# Side-chain edits in a nanobody against a Nitrospirota CBS domain protein

The site on this CBS domain-containing protein from Nitrospirota poses a problem of mixed chemistry. Flexible methionines and other nonpolar side chains lie among arginines and acidic residues, spread over helices, strands and loops. A binder has to cover the greasy surface while leaving the nearby charges and backbone groups with partners or with access to water.

Target sequence: MAGSGGPIQRPLAMMMRPITRTVHPDDTLLAVARQLRDARVGAMLVADHGDYVGIVSEADLVRKAMASGAAAEQVMARSVMSAPVMTIDIARSAHEASDVMAERGIRHLVITEEGRVVGMISVRDLLRYFKNWGTL

Starting nanobody (VHH): QVKLEESGGGLVQAGRSLRLSCAASEHISSFNAMGWFRQAPGKERESVAVILIERDSTSYADSVKGRFTISRDNAKKTLYLQMNSLKPEDTAVYYCAANVDPYGPHVSWGQGTQVTVSS

Predicted starting complex, target first:
């Protein structure tokens, strides 16, 4: 359901974040937490041998590990990550991305170009973009 | 804040060509993406062509595929739009835009350049 036949008013390429950091499924939650802190993001892709196998978020750390009393040094990203990653093709619009996030109850979406991951977008990214686009 | 300045617009006969330029105040090699957008009278702004800078991957609106080419010159900090076989429906204000913020989306826009295609 690409955007053929009509103008794409709000292309994902202009609002997505590049994938500059990932974590590994075997990284401890302590390492994950440090990566999230240092990158100033709420979620990060989990990569394994060139494949993106999941997403781990601050909410995952709190709800799936800290709330259960798990030791951050002993629990791995694979144990709390959300898998598989949810994707949207780069040719679709920000409105379509917003609809997918709302429908699926997720706050982050991976953007692909011809099946290849090219970026990620969050609900916060969408909010900032809709605000800026409307003020031209 | 990145500043973008478009140039190269004007009045042109249908079937002819124009090349738009967008000068950036900073090196574009580090941007995430750049693009050309247009807004015709009474219509919403629409994307025309987008380039993912690092990957050098381009995409185009269906209405301009095969006629328009987006390109860049990193040394000149400039994005281009080569517009061939222009049609009256290409008449619009053309805007340059850049996605430059690695910590969140931040789109900078130019002020636009008018392209008018006469029949």
């Amino acid at each position: 359901m690409a955007g053929s036949g009509g103008p794409i008013q709000r292309p994902l390429a202009m609002m997505m974040r590049p994938i500059t950091r990932t974590v590994h499924p075997d990284d401890t939650l302590l390492a994950v937490a440090r990566q999230l802190r240092d990158a100033r993001v709420g979620a990060m892709l989990v990569a394994d041998h060139g494949d993106y196998v999941g997403i781990v978020s601050e909410a995952d750390l709190v709800r799936k590990a800290m709330a259960s009393g798990a030791a951050a040094e002993q629990v791995m990203a694979r144990s709390v990550m959300s898998a598989p990653v949810m994707t949207i093709d780069i040719a679709r619009s920000a409105h379509e991305a917003s609809d997918v996030m709302a429908e699926r109850g997720i706050r982050h979406l991976v953007i692909t170009e011809e099946g290849r991951v090219v970026g990620m977008i969050s609900v916060r990214d969408l909010l900032r973009y809709f605000k800026n686009w409307g003020t031209l | 804040q990145v500043k973008l300045e478009e140039s190269g617009g004007g009045l042109v006969q249908a079937g002819r060509s124009l090349r738009l330029s967008c000068a950036a105040s900073e090196h574009i090699s580090s941007f995430n993406a750049m693009g050309w957008f247009r807004q015709a009278p009474g219509k919403e702004r629409e994307s025309v062509a987008v380039i993912l800078i690092e990957r050098d991957s381009t995409s185009y609106a269906d209405s301009v595929k095969g006629r328009f080419t987006i390109s860049r010159d990193n040394a000149k900090k400039t994005l281009y739009l080569q517009m061939n076989s222009l049609k009256p429906e290409d008449t619009a204000v053309y805007y340059c835009a850049a996605n430059v913020d690695p910590y969140g989306p931040h789109v900078s826009w130019g002020q636009g350049t008018q392209v008018t295609v006469s029949s």

Residues are numbered sequentially along each chain, not by an antibody scheme. Every structure and outcome here is computed, and none comes from a binding measurement. Each step edits the running best and is compared with it.

## CDR2 and the target's strands

In step 1, p.Arg55Phe makes the nanobody less likely to bind, by the model. Its Arg55, in CDR2, forms a salt bridge with target Glu113 and lies against target Arg116 and Val118, despite sharing a positive charge with Arg116. Phenylalanine removes the repulsion but cannot keep the salt bridge, which may matter more in this design. The variant has no reliable pose, so its contacts are unknown.

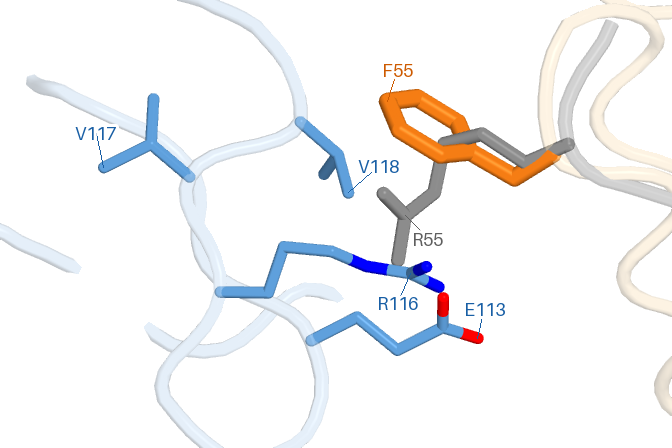
The p.Arg55Phe edit near target Glu113, Arg116 and Val118, with the old side chain in gray, the new one in orange and target residues in blue. Here and below, any dashes link polar atoms that lie close in one sampled model; a bond that most other predictions lack is treated as absent in the text.

Step 2 introduces p.Arg55Tyr, and computed binding goes down sharply. Tyrosine adds a hydroxyl that could in principle hydrogen bond to target Glu113, but the model again fails to place the nanobody with confidence. Neither ring replaces arginine successfully in the starting design, which remains the running best.

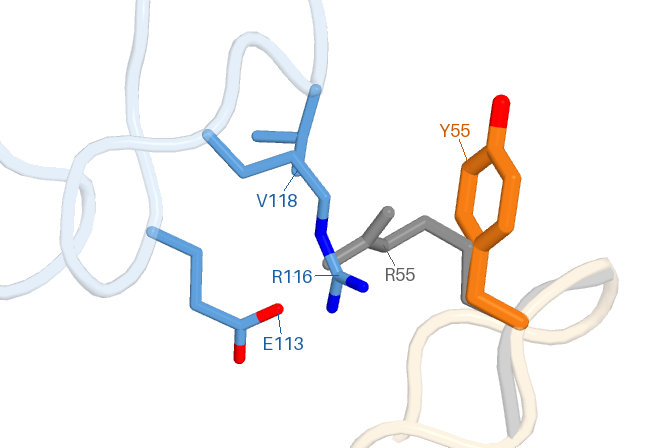
The p.Arg55Tyr variant laid onto the earlier pose, with target Glu113, Arg116 and Val118.

## CDR1 and CDR3 around the target's Ala13 and Met14

Step 3 combines p.Ala33Ile, p.Tyr103Val and p.Gly104Ala, and computed binding goes down. Before the edits, Ala33 in CDR1 rests on target Ala13, while in CDR3 Tyr103 leans on target Arg40 and Gly104 only grazes target Arg17. The set adds bulk at position 33, removes an aromatic face and restricts a flexible glycine. No dependable pose results, and the loss cannot be assigned to any one edit.

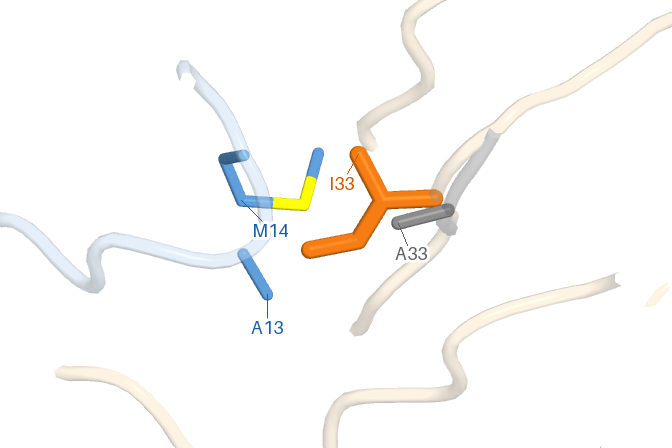
The p.Ala33Ile edit laid onto the earlier pose, beside target Ala13 and Met14.

With p.Ala98Gly in step 4, the model finds the nanobody less likely to bind. Ala98, at the base of CDR3, makes only glancing contact with target Met14, and the glycine variant has no settled pose. So slight a contact explains little, although glycine may loosen the base of the loop.

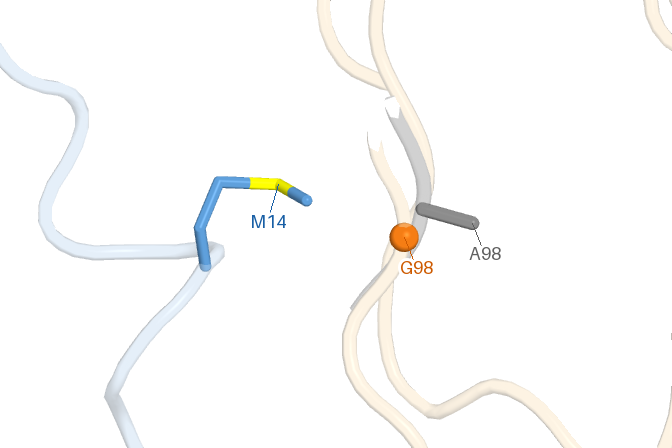
The p.Ala98Gly edit beside target Met14.

Step 5 makes the single edit p.Ala33Leu, and computed binding goes down by a wide margin. The alanine's methyl group meets that of target Ala13, on a short helix. Leucine is also nonpolar but reaches much farther, and the complex becomes uncertain, which suggests there is little spare room.

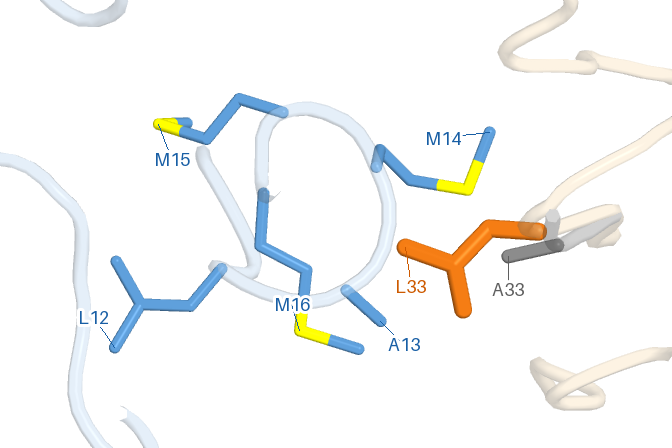
The p.Ala33Leu variant laid onto the earlier pose, with target residues Leu12 to Met16.

In step 6, p.Ala33Phe leaves the nanobody far less likely to bind, by the model. A rigid ring replaces the small group facing target Ala13, and no credible pose emerges. Crowding against the helix is again a plausible cause.

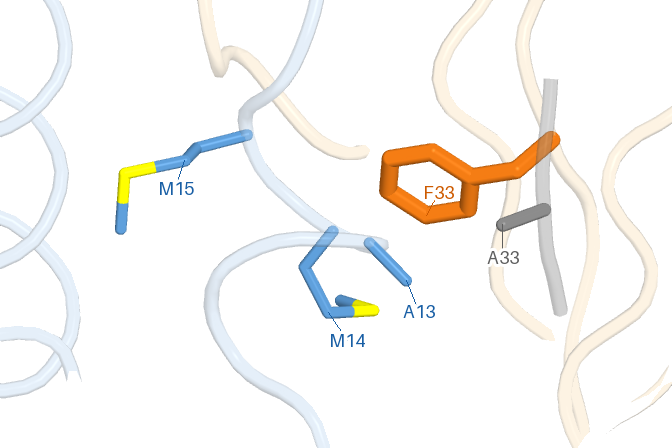
The p.Ala33Phe edit with target Ala13, Met14 and Met15.

Step 7 tries p.Ala33Pro, and computed binding goes down steeply. The model cannot place this variant reliably either, so nothing is known to replace the contact with target Ala13. Proline is compact, but it is still larger than alanine, and it constrains the backbone and removes its NH group. Position 33 thus appears sensitive to bulk and perhaps also to backbone geometry.

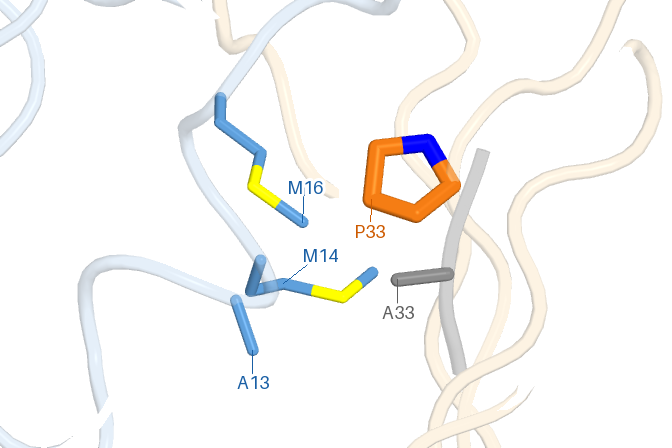
The p.Ala33Pro edit with target Ala13, Met14 and Met16.

After p.Asn99Tyr in step 8, the model rates the nanobody much less likely to bind. Asn99 in CDR3 hydrogen bonds to the target backbone at Ala13, Met14 and Met16, and also lies against Met14. Its short amide can both donate and accept hydrogen bonds at close range. Tyrosine probably cannot fit there or reproduce those bonds, and the variant has no trustworthy pose. The starting design is still the running best.

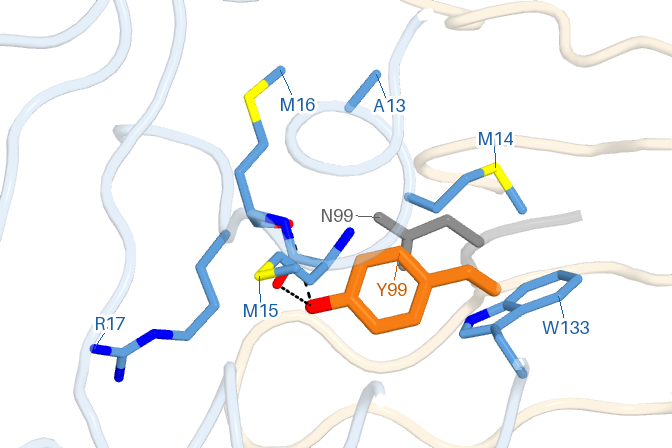
The p.Asn99Tyr edit with target residues Ala13 to Arg17 and Trp133.

## CDR3 and the target's arginines

Step 9 introduces p.Gly104Glu, and computed binding goes up. Where glycine only brushed target Arg17, glutamate forms a salt bridge with target Arg40, a pairing that suits this arginine-rich edge. The pose also shifts: the nanobody's Pro102 comes to rest on target Pro18, while its framework residues Arg45 and Trp109 lose contact with target Leu136. The gain may reflect both the charge pair and the new seating. Glu104 is carried forward.

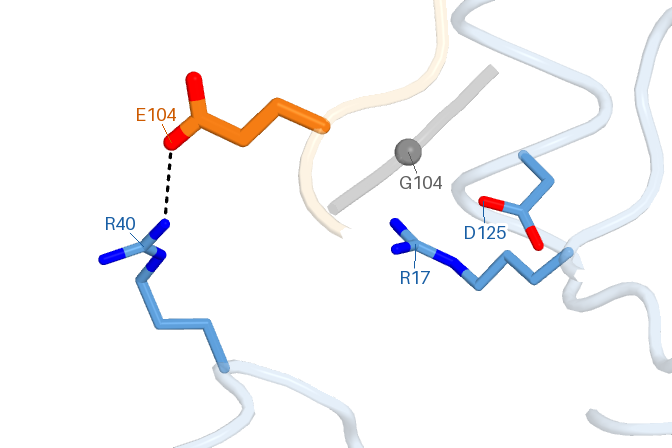
The p.Gly104Glu edit with target Arg17, Arg40 and Asp125.

In step 10, p.Pro102Asp makes the nanobody less likely to bind, by the model. Aspartate gives up the proline's contact with target Pro18 and finds no lasting partner. The nanobody's Ala33 also leaves target Ala13. Its Phe37, Ser47 and Leu52 gain contacts with target Ile8, Gln9 and Met16, respectively, but these apparently do not compensate. An unpaired charge between the nanobody's Asp101 and Glu104 may be unfavorable, and the edit is dropped.

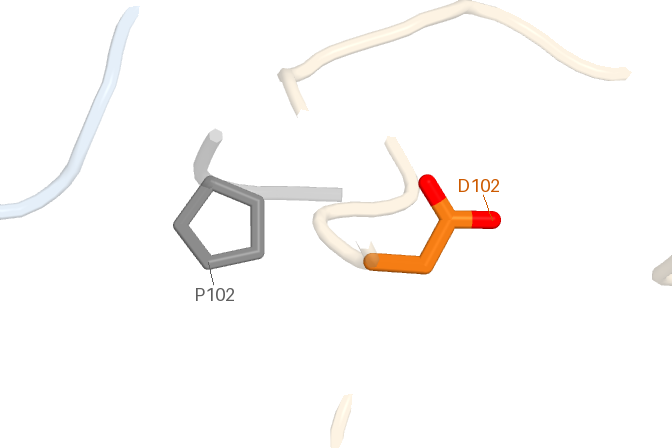
The p.Pro102Asp edit with the old binder laid onto the new pose, and no target residue close enough to draw.

## The CDR loops across the site

Step 11 joins p.Asn32Val, p.Arg55Phe and p.Asp101Val, and the model finds the result more likely to bind. In CDR1, Asn32 lay against target Pro18, whereas Val32 covers both Pro18 and Met16, a nonpolar match. Phe55 gives up the salt bridge to target Glu113, escapes the repulsion from Arg116, and lies against Arg116 and Val118. Position 101 has no persistent target contact before or after. Elsewhere, the nanobody's Ser47 gains a hydrogen bond to the backbone of target Gln9, and its Leu52 gains contact with target Met16.

All three edits are carried forward, and none can be credited alone. Phe55 lowered computed binding in step 1, so its effect may depend on the shifted pose or its companion edits, or their benefit may simply outweigh its cost.

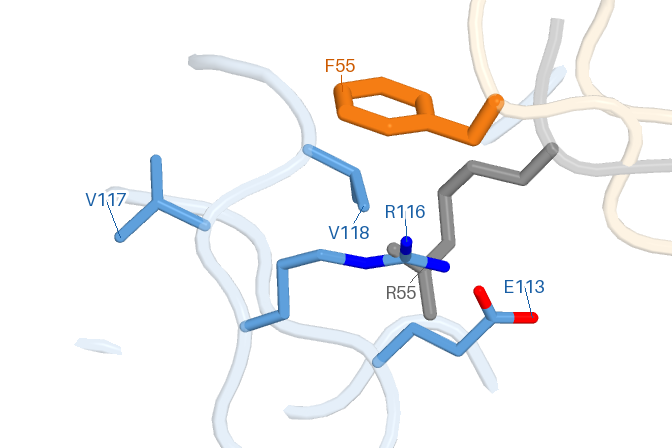
The p.Arg55Phe edit of step 11 with target Glu113, Arg116, Val117 and Val118.

With p.Pro102Thr in step 12, computed binding goes up. In this background Pro102 no longer holds a steady contact with the target, and threonine makes none either. The new contacts are farther along CDR3, where Pro105 settles on target Met15 and Asp125. The effect is probably indirect: threonine may free the backbone without adding the charge that aspartate brought, though the two were tried in different backgrounds. Thr102 joins the running best.

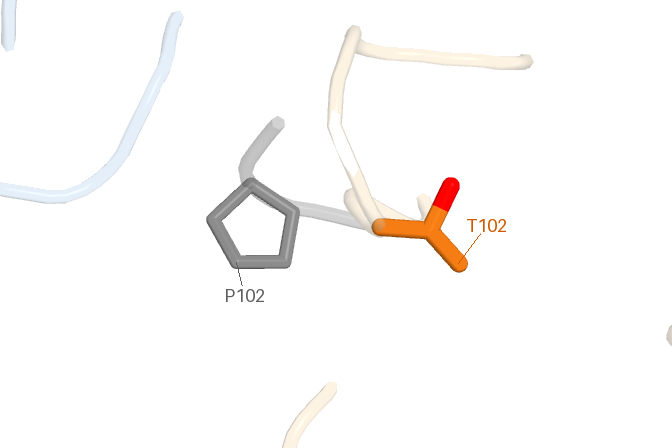
The p.Pro102Thr edit with the old binder laid onto the new pose, and no target residue near enough to be shown.

Step 13 groups p.Val32Ile, p.Phe55Leu and p.Tyr103Trp, and the nanobody is far less likely to bind, by the model. Ile32 keeps the valine's contacts with target Met16 and Pro18. Leu55 still touches target Arg116 but loses Val118. Trp103 stays on target Arg40 but lacks the backbone hydrogen bond that Tyr103 made with target Arg17. The pose shifts, and the nanobody's Ser47 loses its packing on target Gln9, while its Ser59 loses both packing and a hydrogen bond with target Arg10. Each edit looks conservative, but their effects cannot be separated, and none is kept.

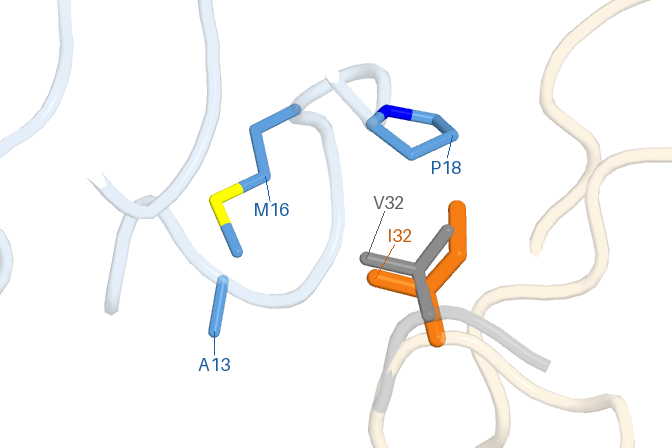
The p.Val32Ile edit with target Ala13, Met16 and Pro18.

In step 14, p.Leu52Tyr sends computed binding far down. Leu52 in CDR2 sits on the nonpolar patch of target Met16, Ile90 and Val118. Tyrosine keeps those contacts and adds a hydrogen bond to the Val118 backbone. The nanobody's Phe37 and Ser47 also gain contact with target Pro11, and its Glu44 pairs with target Arg10. However, Ser47 loses its hydrogen bond to the target's Gln9 backbone, and Ser59 again parts from Arg10. The larger ring may disturb the fit along that target loop, so Leu52 stays.

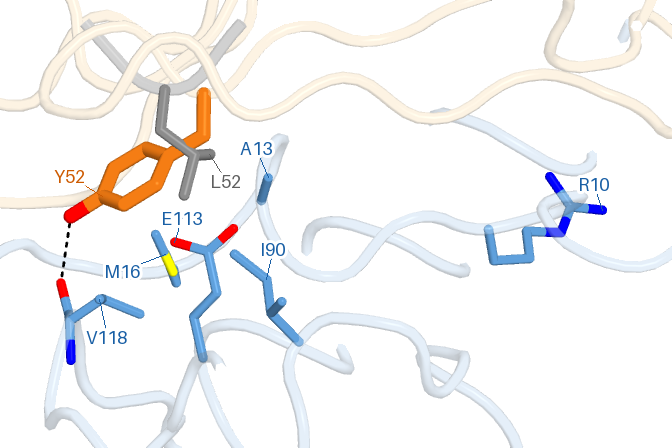
The p.Leu52Tyr edit with target Arg10, Met16, Ile90, Glu113 and Val118.

Step 15 makes p.Ser29Asp, and computed binding is essentially unchanged. Neither serine nor aspartate at this CDR1 position keeps a contact with the target, so the added charge presumably faces solvent. The edit is not carried forward.

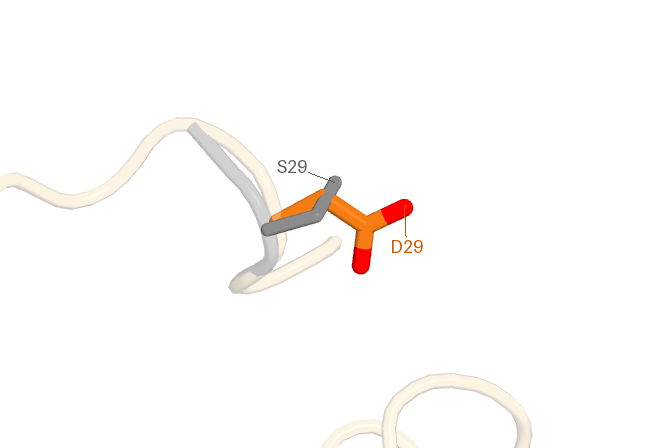
The p.Ser29Asp edit, with no target residue within drawing distance.

## The assembled interface

The best design overall comes from step 12 and carries p.Asn32Val, p.Arg55Phe, p.Asp101Val, p.Pro102Thr and p.Gly104Glu. By the model it is far more likely to bind than the starting nanobody, although the predicted interface is only moderately confident.

Final nanobody: QVKLEESGGGLVQAGRSLRLSCAASEHISSFVAMGWFRQAPGKERESVAVILIEFDSTSYADSVKGRFTISRDNAKKTLYLQMNSLKPEDTAVYYCAANVVTYEPHVSWGQGTQVTVSS

In the final model, the nanobody's Glu104 pairs with target Arg128 instead of Arg40, and its Val101 touches target Pro18. The identity of these partners is therefore tentative.

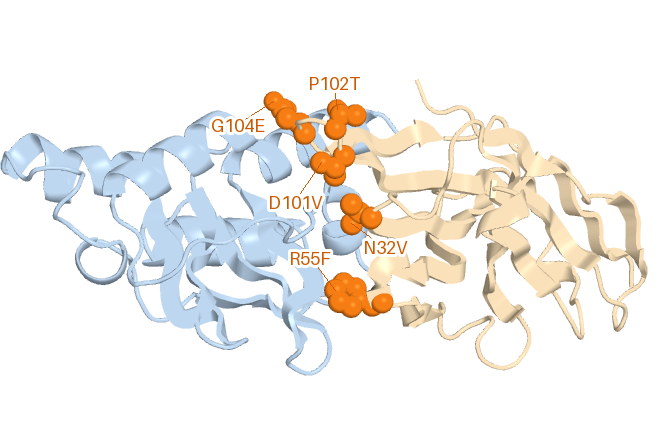
The whole final complex, with the target in pale blue, the binder in pale orange and the side chains that differ from the start as orange spheres.

## What the target asks of a binder

At the center of the site, the predictions favor compact nanobody side chains: Ala33 against target Ala13, and the Asn99 amide against the target backbone at Ala13 and Met16. Around them they favor nonpolar cover, with Val32 on target Met16 and Pro18, Leu52 on Met16, Ile90 and Val118, and Pro105 on Met15. The nanobody's Val107 and Trp109, never edited, cover target Met14, Trp133 and Leu136. Phe55 suits the target's Arg116 and Val118, but is supported only in the company of the other retained edits.

At the edges, the predictions favor an acidic side chain at nanobody position 104 within reach of target arginines, Tyr103 against target Arg40, and a neutral threonine at position 102. The best model also uses the nanobody's Ser47, Ser57 and Ser59 for hydrogen bonds to target Gln9, Glu113 and Arg10, respectively.

The predictions argue against bulk or proline at nanobody position 33, tyrosine at 52 or 99, glycine at 98 and aspartate at 102. They also discourage swapping Arg55 for an aromatic ring on its own in the starting design. Edits that separate Ser59 from target Arg10 deserve caution, since that loss accompanies steep drops in computed binding even when other contacts are gained.